Client: What is the target, and where is the site?

Consultant: It is GrpE from Dehalococcoidia, possibly just one domain, a protein known as the nucleotide exchange factor of the chaperone DnaK. The site is mostly helical and mixes hydrophobic, polar and charged side chains.

Client: These are the sequences.

Target: MTKDKKRKNPDDKELKNEQPEANESSEADNAEAEVKSEAETYLDNWKRAQADFINYKRRSELEKEDTIKFGNTVLIRELLPVLDDLQRALGSIPQEISDIPWVEGIRLIERKFNKSLESQGVKEIKTEGEAFDPNVHEAVLHVDGADGMVVKELQKGYKLYDRVIRPAMVTVGNGK

Starting binder: SLKKIIKRLKKAYKKLEKAIEKLKKENEGDPDDEHIKKFLKKLEQMAADIKGHIKDLEEFMKLMKKYEKKKKKKH

This is the structural model for those sequences.
């Protein structure tokens, strides 16, 4: 007899059957079949980070704080190439015109961009005068210079709080 | 070039605005969750900053064009 009670009333079953589900599922399945994932792989990682945060409600309090700190990591990494391009443009300004007021204007923009990242917890990885450290640096080339020391920074690296989100690309001394 | 930088920023801004809207809708069931509020505030700050950077760069491009015109007229 106990199983008959589990079959609660046919009303619940019939309500399920009377749902007009065919329209909704067929439209959703049909309309959005194609996505150009290869062109937007970077942005797809961003979407995944968002979904992870949405599921956060059921996690422990300590895990929630980590998600707040690092949930925007993918977005921050998306902005780093923009900052690189801006810094490259600044580095290509001829010394002869470096004092012109509009050149100072773009330097201010670069500083404001850096400050925006700092407010999110982003810090530059130090390279000048540092010994090579594989935890925060990536050696691209060995060149003449003090053995095991960073000689030149080729691309800035960044940390978000205590995590390396992009290592600094450097050249390292070979001892001569 | 500045045009390439502005284009990249506009793309990031659009994606971020969509993410903020989506997170707000997912949060309607628990609007007092302090962790979600903190994360939304961080994302909204980034969106405001990116929008400001786009505006700054567009104004800078206008100044560059004026400087180029003045340089040509000195000849």
């Amino acid at each position: 007899m106990t199983k008959d009670k589990k079959r609660k009333n046919p009303d619940d079953k019939e309500l399920k059957n009377e749902q007009p589900e065919a329209n909704e599922s067929s439209e959703a399945d049909n309309a959005e079949a194609e996505v150009k994932s290869e062109a937007e792989t970077y942005l797809d990682n961003w979407k995944r980070a968002q979904a992870d945060f949405i599921n956060y409600k059921r996690r422990s309090e300590l895990e929630k704080e980590d998600t707040i700190k690092f949930g925007n990591t993918v977005l921050i990494r998306e902005l780093l190439p923009v900052l690189d391009d801006l810094q490259r443009a600044l580095g290509s300004i001829p010394q002869e015109i470096s004092d012109i007021p509009w050149v100072e204007g773009i330097r201010l923009i670069e500083r404001k961009f850096n400050k925006s990242l700092e407010s999110q917890g982003v810090k530059e990885i130090k390279t000048e005068g540092e010994a090579f450290d594989p935890n925060v640096h990536e050696a691209v080339l060995h060149v003449d210079g003090a053995d095991g020391m960073v000689v030149k920074e080729l691309q800035k690296g960044y940390k978000l709080y205590d995590r390396v989100i992009r290592p600094a690309m450097v050249t390292v001394g070979n001892g001569k | 070039s500045l045009k390439k930088i502005i284009k990249r920023l506009k793309k990031a801004y659009k994606k971020l605005e969509k993410a903020i809207e989506k997170l707000k809708k997912e949060n309607e069931g628990d609007p007092d969750d302090e962790h979600i509020k903190k994360f939304l505030k961080k994302l909204e700050q980034m969106a405001a900053d990116i929008k400001g950077h786009i505006k700054d760069l567009e104004e800078f491009m206008k100044l560059m064009k004026k400087y180029e015109k003045k340089k040509k007229k000195k000849h």

How does this 75-residue minibinder sit?

Consultant: Its first helix runs past target L75, V82 and L86, and its second stretches from around target I68 to W102. The structures and outcomes here are all predictions, with no measured affinities behind them.

Client: What does the swap A12I do in the binder's first helix?

Consultant: It is predicted to improve binding. Alanine hardly reaches target E78 and L79, whereas isoleucine rests against both. The larger hydrophobic side chain probably fills spare room beside the leucine and the carbon stretch of the glutamate. This becomes the best design so far.

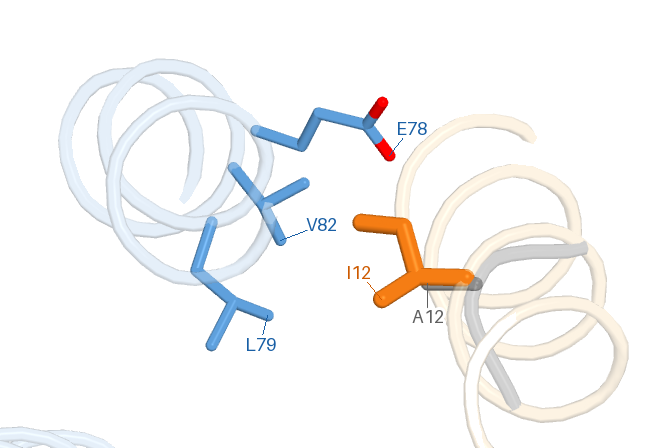
A12I beside target E78, L79 and V82, with the old side chain gray, the new one orange and target residues blue. Throughout, dashed lines are the polar contacts of just the one model drawn; the discussion ignores those that don't recur across predictions.

Client: With I12 in place, what about H35Q/M64D in the second helix?

Consultant: That design underperforms in silico and is dropped. Glutamine stays against target K64 and I68 but lacks the histidine's hydrogen bond to E61. Aspartate mostly gives up the methionine's contact with target W102, and binder K38 leaves target I68. A short, charged side chain seems a poor partner for tryptophan, though either swap could be responsible.

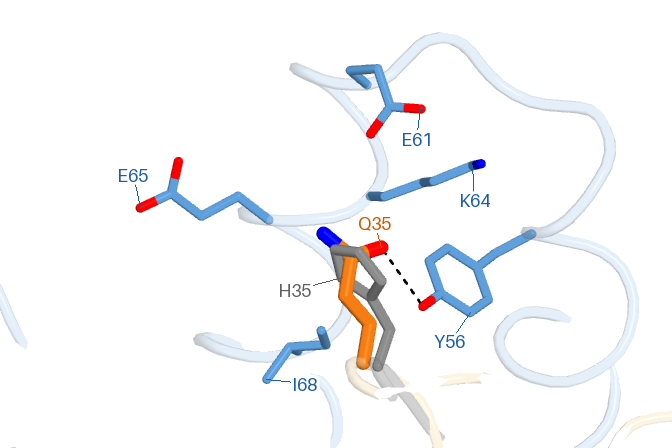
H35Q near target E61, K64 and I68, with the old binder laid onto the new pose.

Client: And I5P, near the binder's N terminus?

Consultant: Predicted binding is essentially unchanged, so I5 stays. Proline keeps the contact with target D85 and loses L86, while binder D33 and I36 pick up target Y56. Proline usually disrupts helices, but it may cost little so near the start of one.

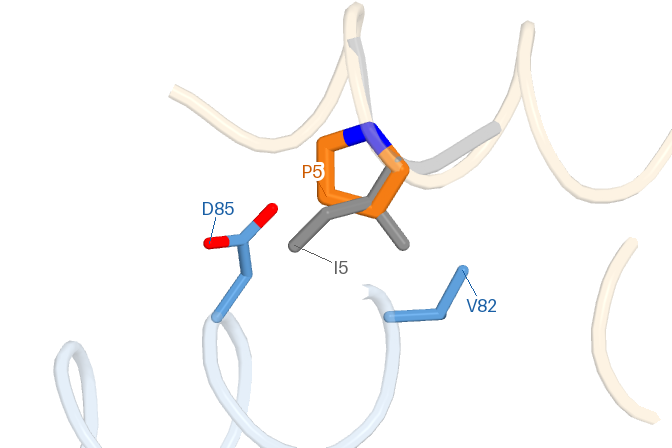
I5P near target V82 and D85, with the old binder laid onto the new pose.

Client: How does F39Y/H53L fare in the second helix?

Consultant: The pair is expected to enhance affinity, and both swaps carry forward. Tyrosine keeps the phenylalanine's contacts with target I68 and G71, adding hydrogen bonds to N72 and the G71 backbone. Leucine gives up the histidine's hydrogen bond to target S116 but still lies against K112 and F113, a setting that plausibly suits a nonpolar side chain. Binder I5 also reaches target V82. Neither swap can take the credit alone.

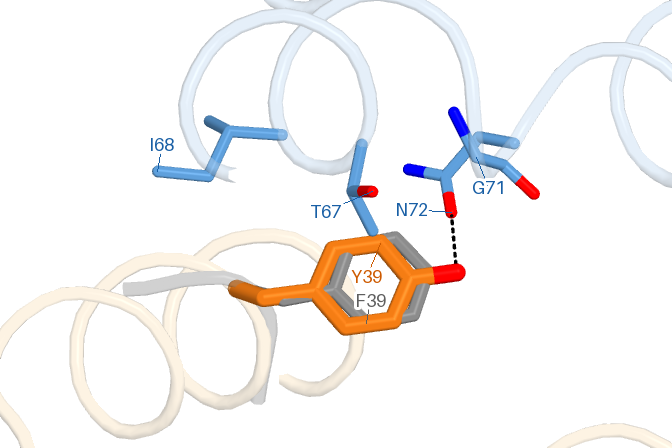
F39Y among target T67, I68, G71 and N72.

Client: What happens with I50Q/L53F?

Consultant: It brings a predicted loss against the best design so far, so I50 and L53 remain. Glutamine still meets target L79, but puts a polar amide beside a hydrophobic residue. Phenylalanine adds target S116 to the leucine's K112 and F113 contacts, while binder I5 slips off target V82. Polarity at 50 or bulk at 53 could be the cause.

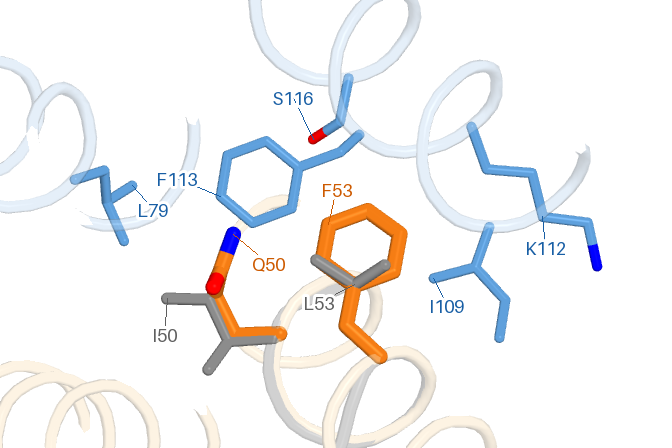
I50Q and L53F with target L79, I109, K112, F113 and S116.

Client: Back on the first helix, what about L9A/K15Q?

Consultant: This is predicted to impair binding and is not kept. Leucine lies against target V82 and F113, while alanine only grazes V82. Neutral glutamine cannot keep the lysine's salt bridge to target E78. Binder I5 also loses target V82, and binder L53 loses target K112. Hydrophobic contact and charge pairing go together here, so their costs cannot be separated.

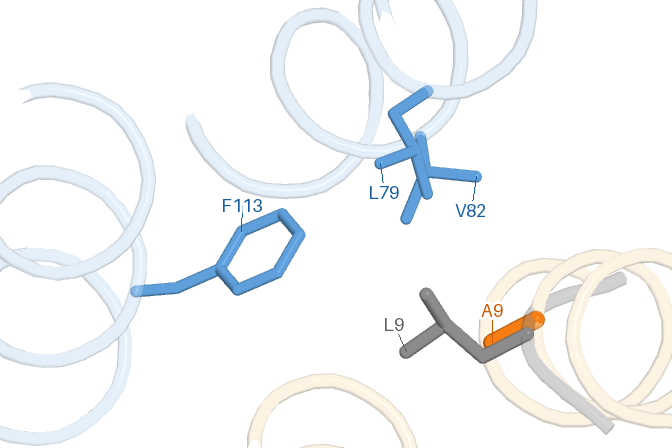
L9A facing target L79, V82 and F113.

Client: And H35E/Y39M?

Consultant: There is no clear predicted change, and the best design so far stands. Glutamate holds on to target K64 and I68 without the hydrogen bond to E61. Methionine holds target I68 and G71 without the tyrosine's hydrogen bonds, and binder I5 loses target V82. Those hydrogen bonds therefore look dispensable, which hints that H53L mattered in the earlier pair, without proving it.

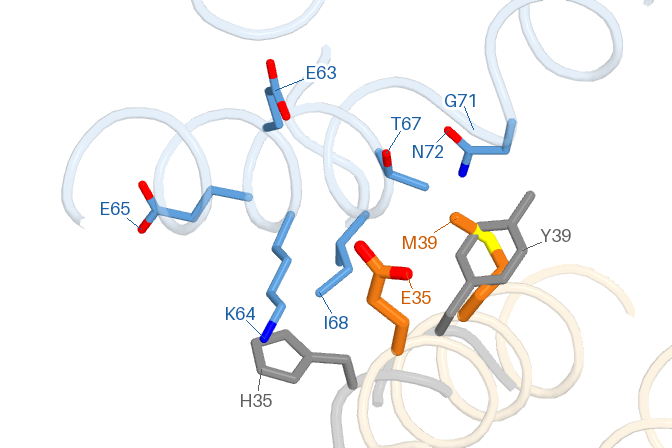
H35E and Y39M near target K64, T67, I68, G71 and N72.

Client: What does I5L do?

Consultant: It is expected to reduce affinity, so isoleucine stays. Both side chains touch target V82, D85 and L86, and the contacts do not explain the result. Since proline was tolerated here in an earlier design, a simple need for hydrophobic bulk does not fit either.

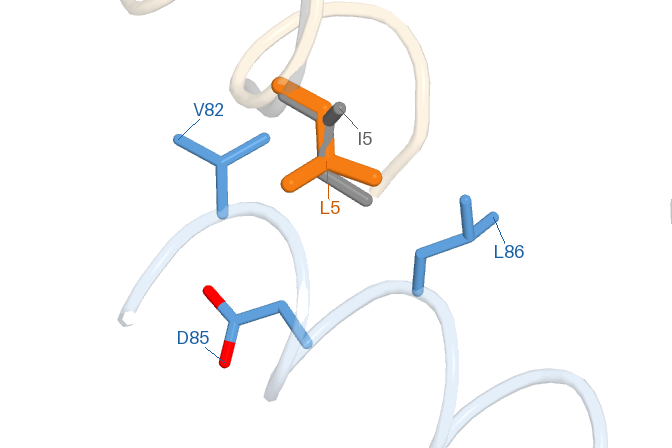
I5L beside target V82, D85 and L86.

Client: How about L9Q/D49F, a swap in each helix?

Consultant: The predicted loss is large, and the design is discarded. Beforehand, binder L9 sits against target V82 and F113, and binder D49 hydrogen-bonds to target S116. Afterwards the binder cannot be placed reliably, so its new contacts are unknown. The swaps put a polar group in a hydrophobic spot and a large ring in a polar one, and either mismatch could matter.

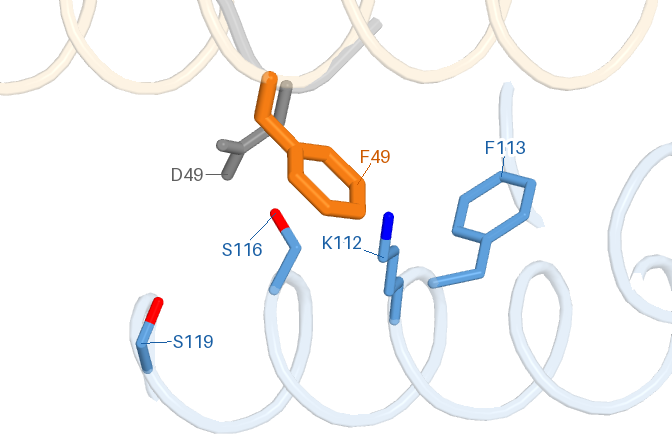
D49F with target K112, F113, S116 and S119.

Client: What comes of L16T/K38A/E68F?

Consultant: It outperforms in silico and becomes the best design so far. Threonine keeps the leucine's contact with target L75, and alanine keeps the lysine's with target I68. The binder's E68 has no lasting partner, but phenylalanine there meets target W102. Elsewhere, binder K15 settles against target E78, and binder K42 gains target I68 and a hydrogen bond to the Q120 backbone, while binder Y39 loses its bond to target N72. The new aromatic contact is an appealing explanation, but it is never tested alone.

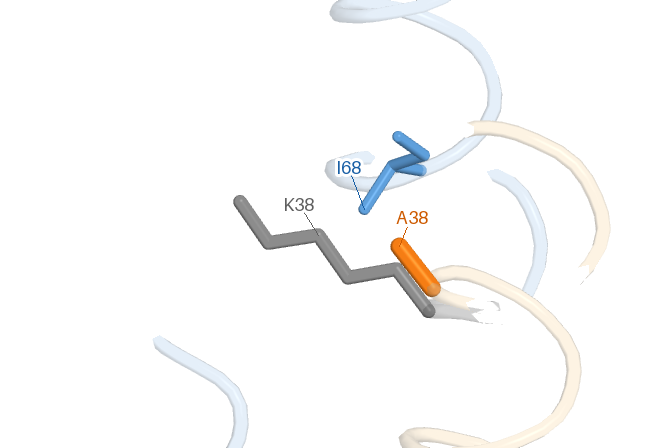
K38A next to target I68.

Client: From there, what about K4L/L43Q/I50V?

Consultant: Together they are predicted to impair binding, and none is kept. Lysine 4 only brushes target D85, and leucine finds no consistent partner. Glutamine 43 turns the leucine's contact with target N72 into a hydrogen bond, and valine 50 still reaches target L79. Binder Y39 and M46 even gain target I68 and I76, respectively. The contacts give no clear reason, although valine may cover L79 less fully.

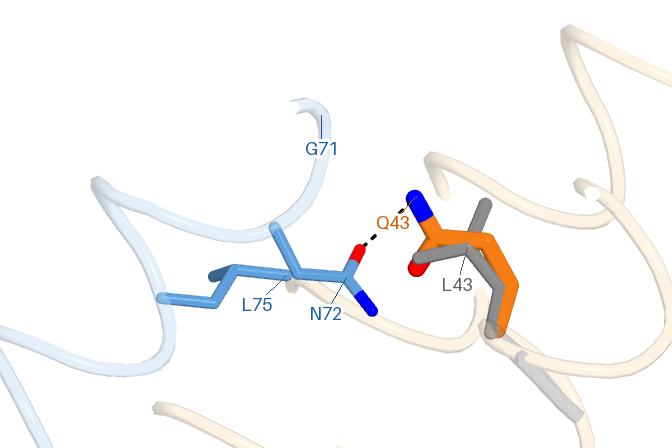
L43Q near target G71, N72 and L75.

Client: And H35A by itself?

Consultant: Expected affinity stays about level, so H35 remains. Alanine keeps target K64 but loses I68 and the hydrogen bond to E61, while binder K42 gains contact with target Q120. The histidine appears to contribute little, which makes M64D the likelier cause of the earlier H35Q/M64D loss.

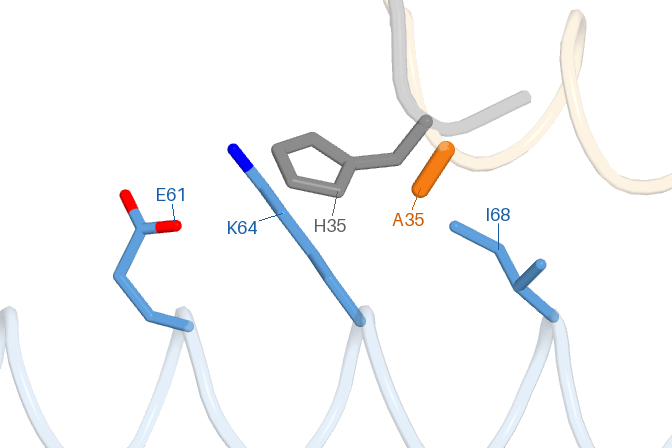
H35A with target E61, K64 and I68.

Client: What does K42P/L43Q do?

Consultant: It performs about the same in silico and is not adopted. The lysine touches target I68 and hydrogen-bonds to Q120 and Y161, whereas proline leaves only backbone hydrogen bonds, with N72 and Q120. Glutamine lies against target N72, as leucine does. Binder Y39 and M46 gain target I68 and L79, but binder K15 and T16 loosen from target E78 and L75, and Y39 loses its bond to target G71. These shifts may offset one another, though such tolerance of a mid-helix proline deserves caution.

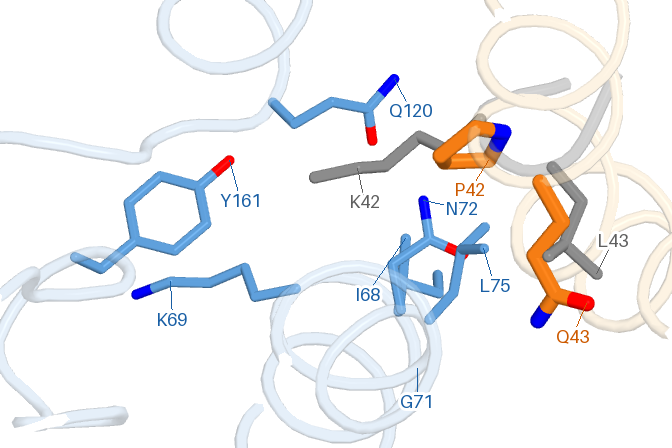
K42P and L43Q among target I68, N72, Q120 and Y161.

Client: What about N27L in the first helix?

Consultant: It makes no appreciable difference to predicted binding, so N27 stays. Neither side chain engages the target consistently, which probably leaves the added hydrophobic surface with nothing to do. Binder T16 loses target L75, and binder K42 its bond to the target's Q120 backbone, at no evident cost.

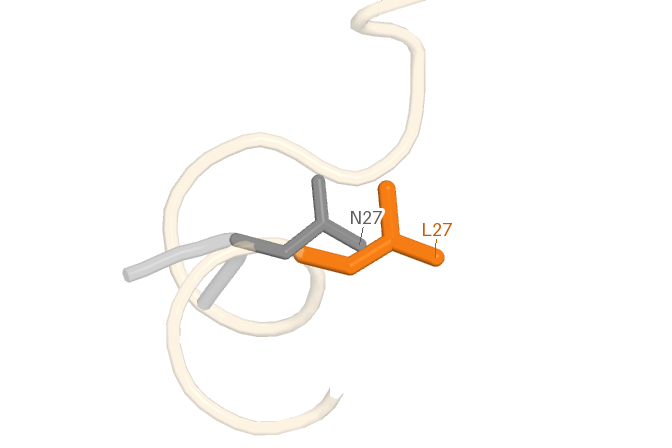
N27L, with no target residue close enough to be drawn.

Client: And L43Y/D49K/G52K?

Consultant: That combination is expected to reduce affinity sharply and is rejected. Tyrosine touches target N72, as leucine does. Lysine 49 stays against target S116 but trades the aspartate's hydrogen bond there for one to S119. Lysine 52 replaces a glycine with no regular partner and puts positive charge near target K112. Despite some new contacts elsewhere, binder I5, L9 and K15 lose contact with target V82, F113 and E78, respectively. Charge repulsion is a plausible cause, but no swap is isolated.

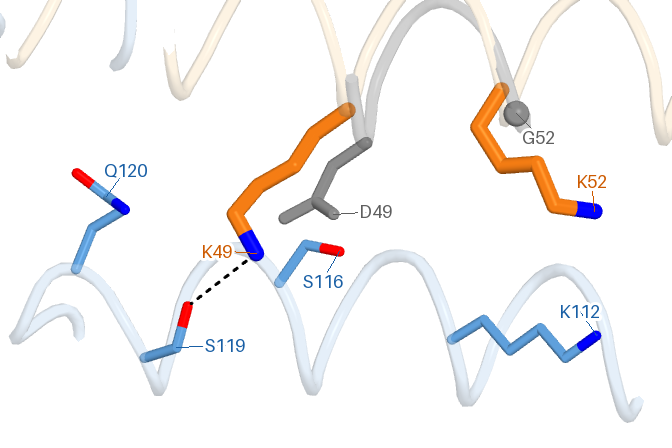
D49K and G52K near target K112, S116, S119 and Q120.

Client: Which design is best overall?

Consultant: The one carrying A12I/L16T/K38A/F39Y/H53L/E68F. It far outperforms the starting binder in silico, and its interface is modelled with confidence.

Final binder: SLKKIIKRLKKIYKKTEKAIEKLKKENEGDPDDEHIKAYLKKLEQMAADIKGLIKDLEEFMKLMKKYFKKKKKKH

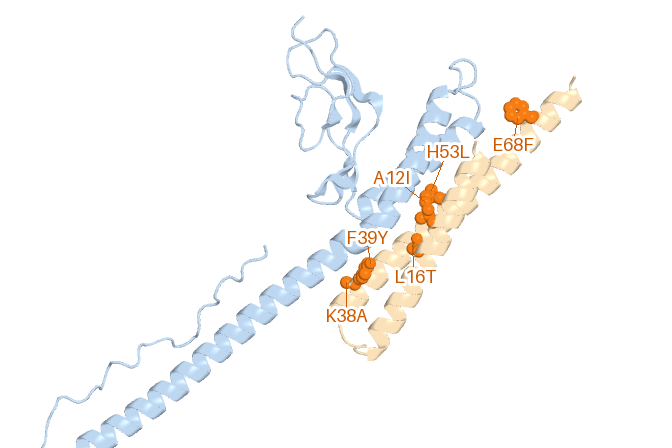
The final complex, with the target pale blue, the binder pale orange and side chains that differ from the start as orange spheres.

Client: So what does this target want from a binder?

Consultant: The predictions favor hydrophobic side chains along the target's L79, V82 and F113, supplied by binder I5, L9, I12, I50 and L53. Isoleucine at 12 is the only gain traced to a single swap, and at 5 it beats leucine. Around target W102, they favor nonpolar or aromatic residues, as in binder F60, M64, Y67 and F68. The best design also pairs binder K15 with target E78, binder D56 with target K112, and binder D49 with target S116. Binder positions 27, 35 and 39 look more forgiving.

The things to avoid, all inferred from combined swaps, are small or polar residues at binder 9 and 50, aspartate at 64, a ring or lysine in place of D49, and extra positive charge near target K112.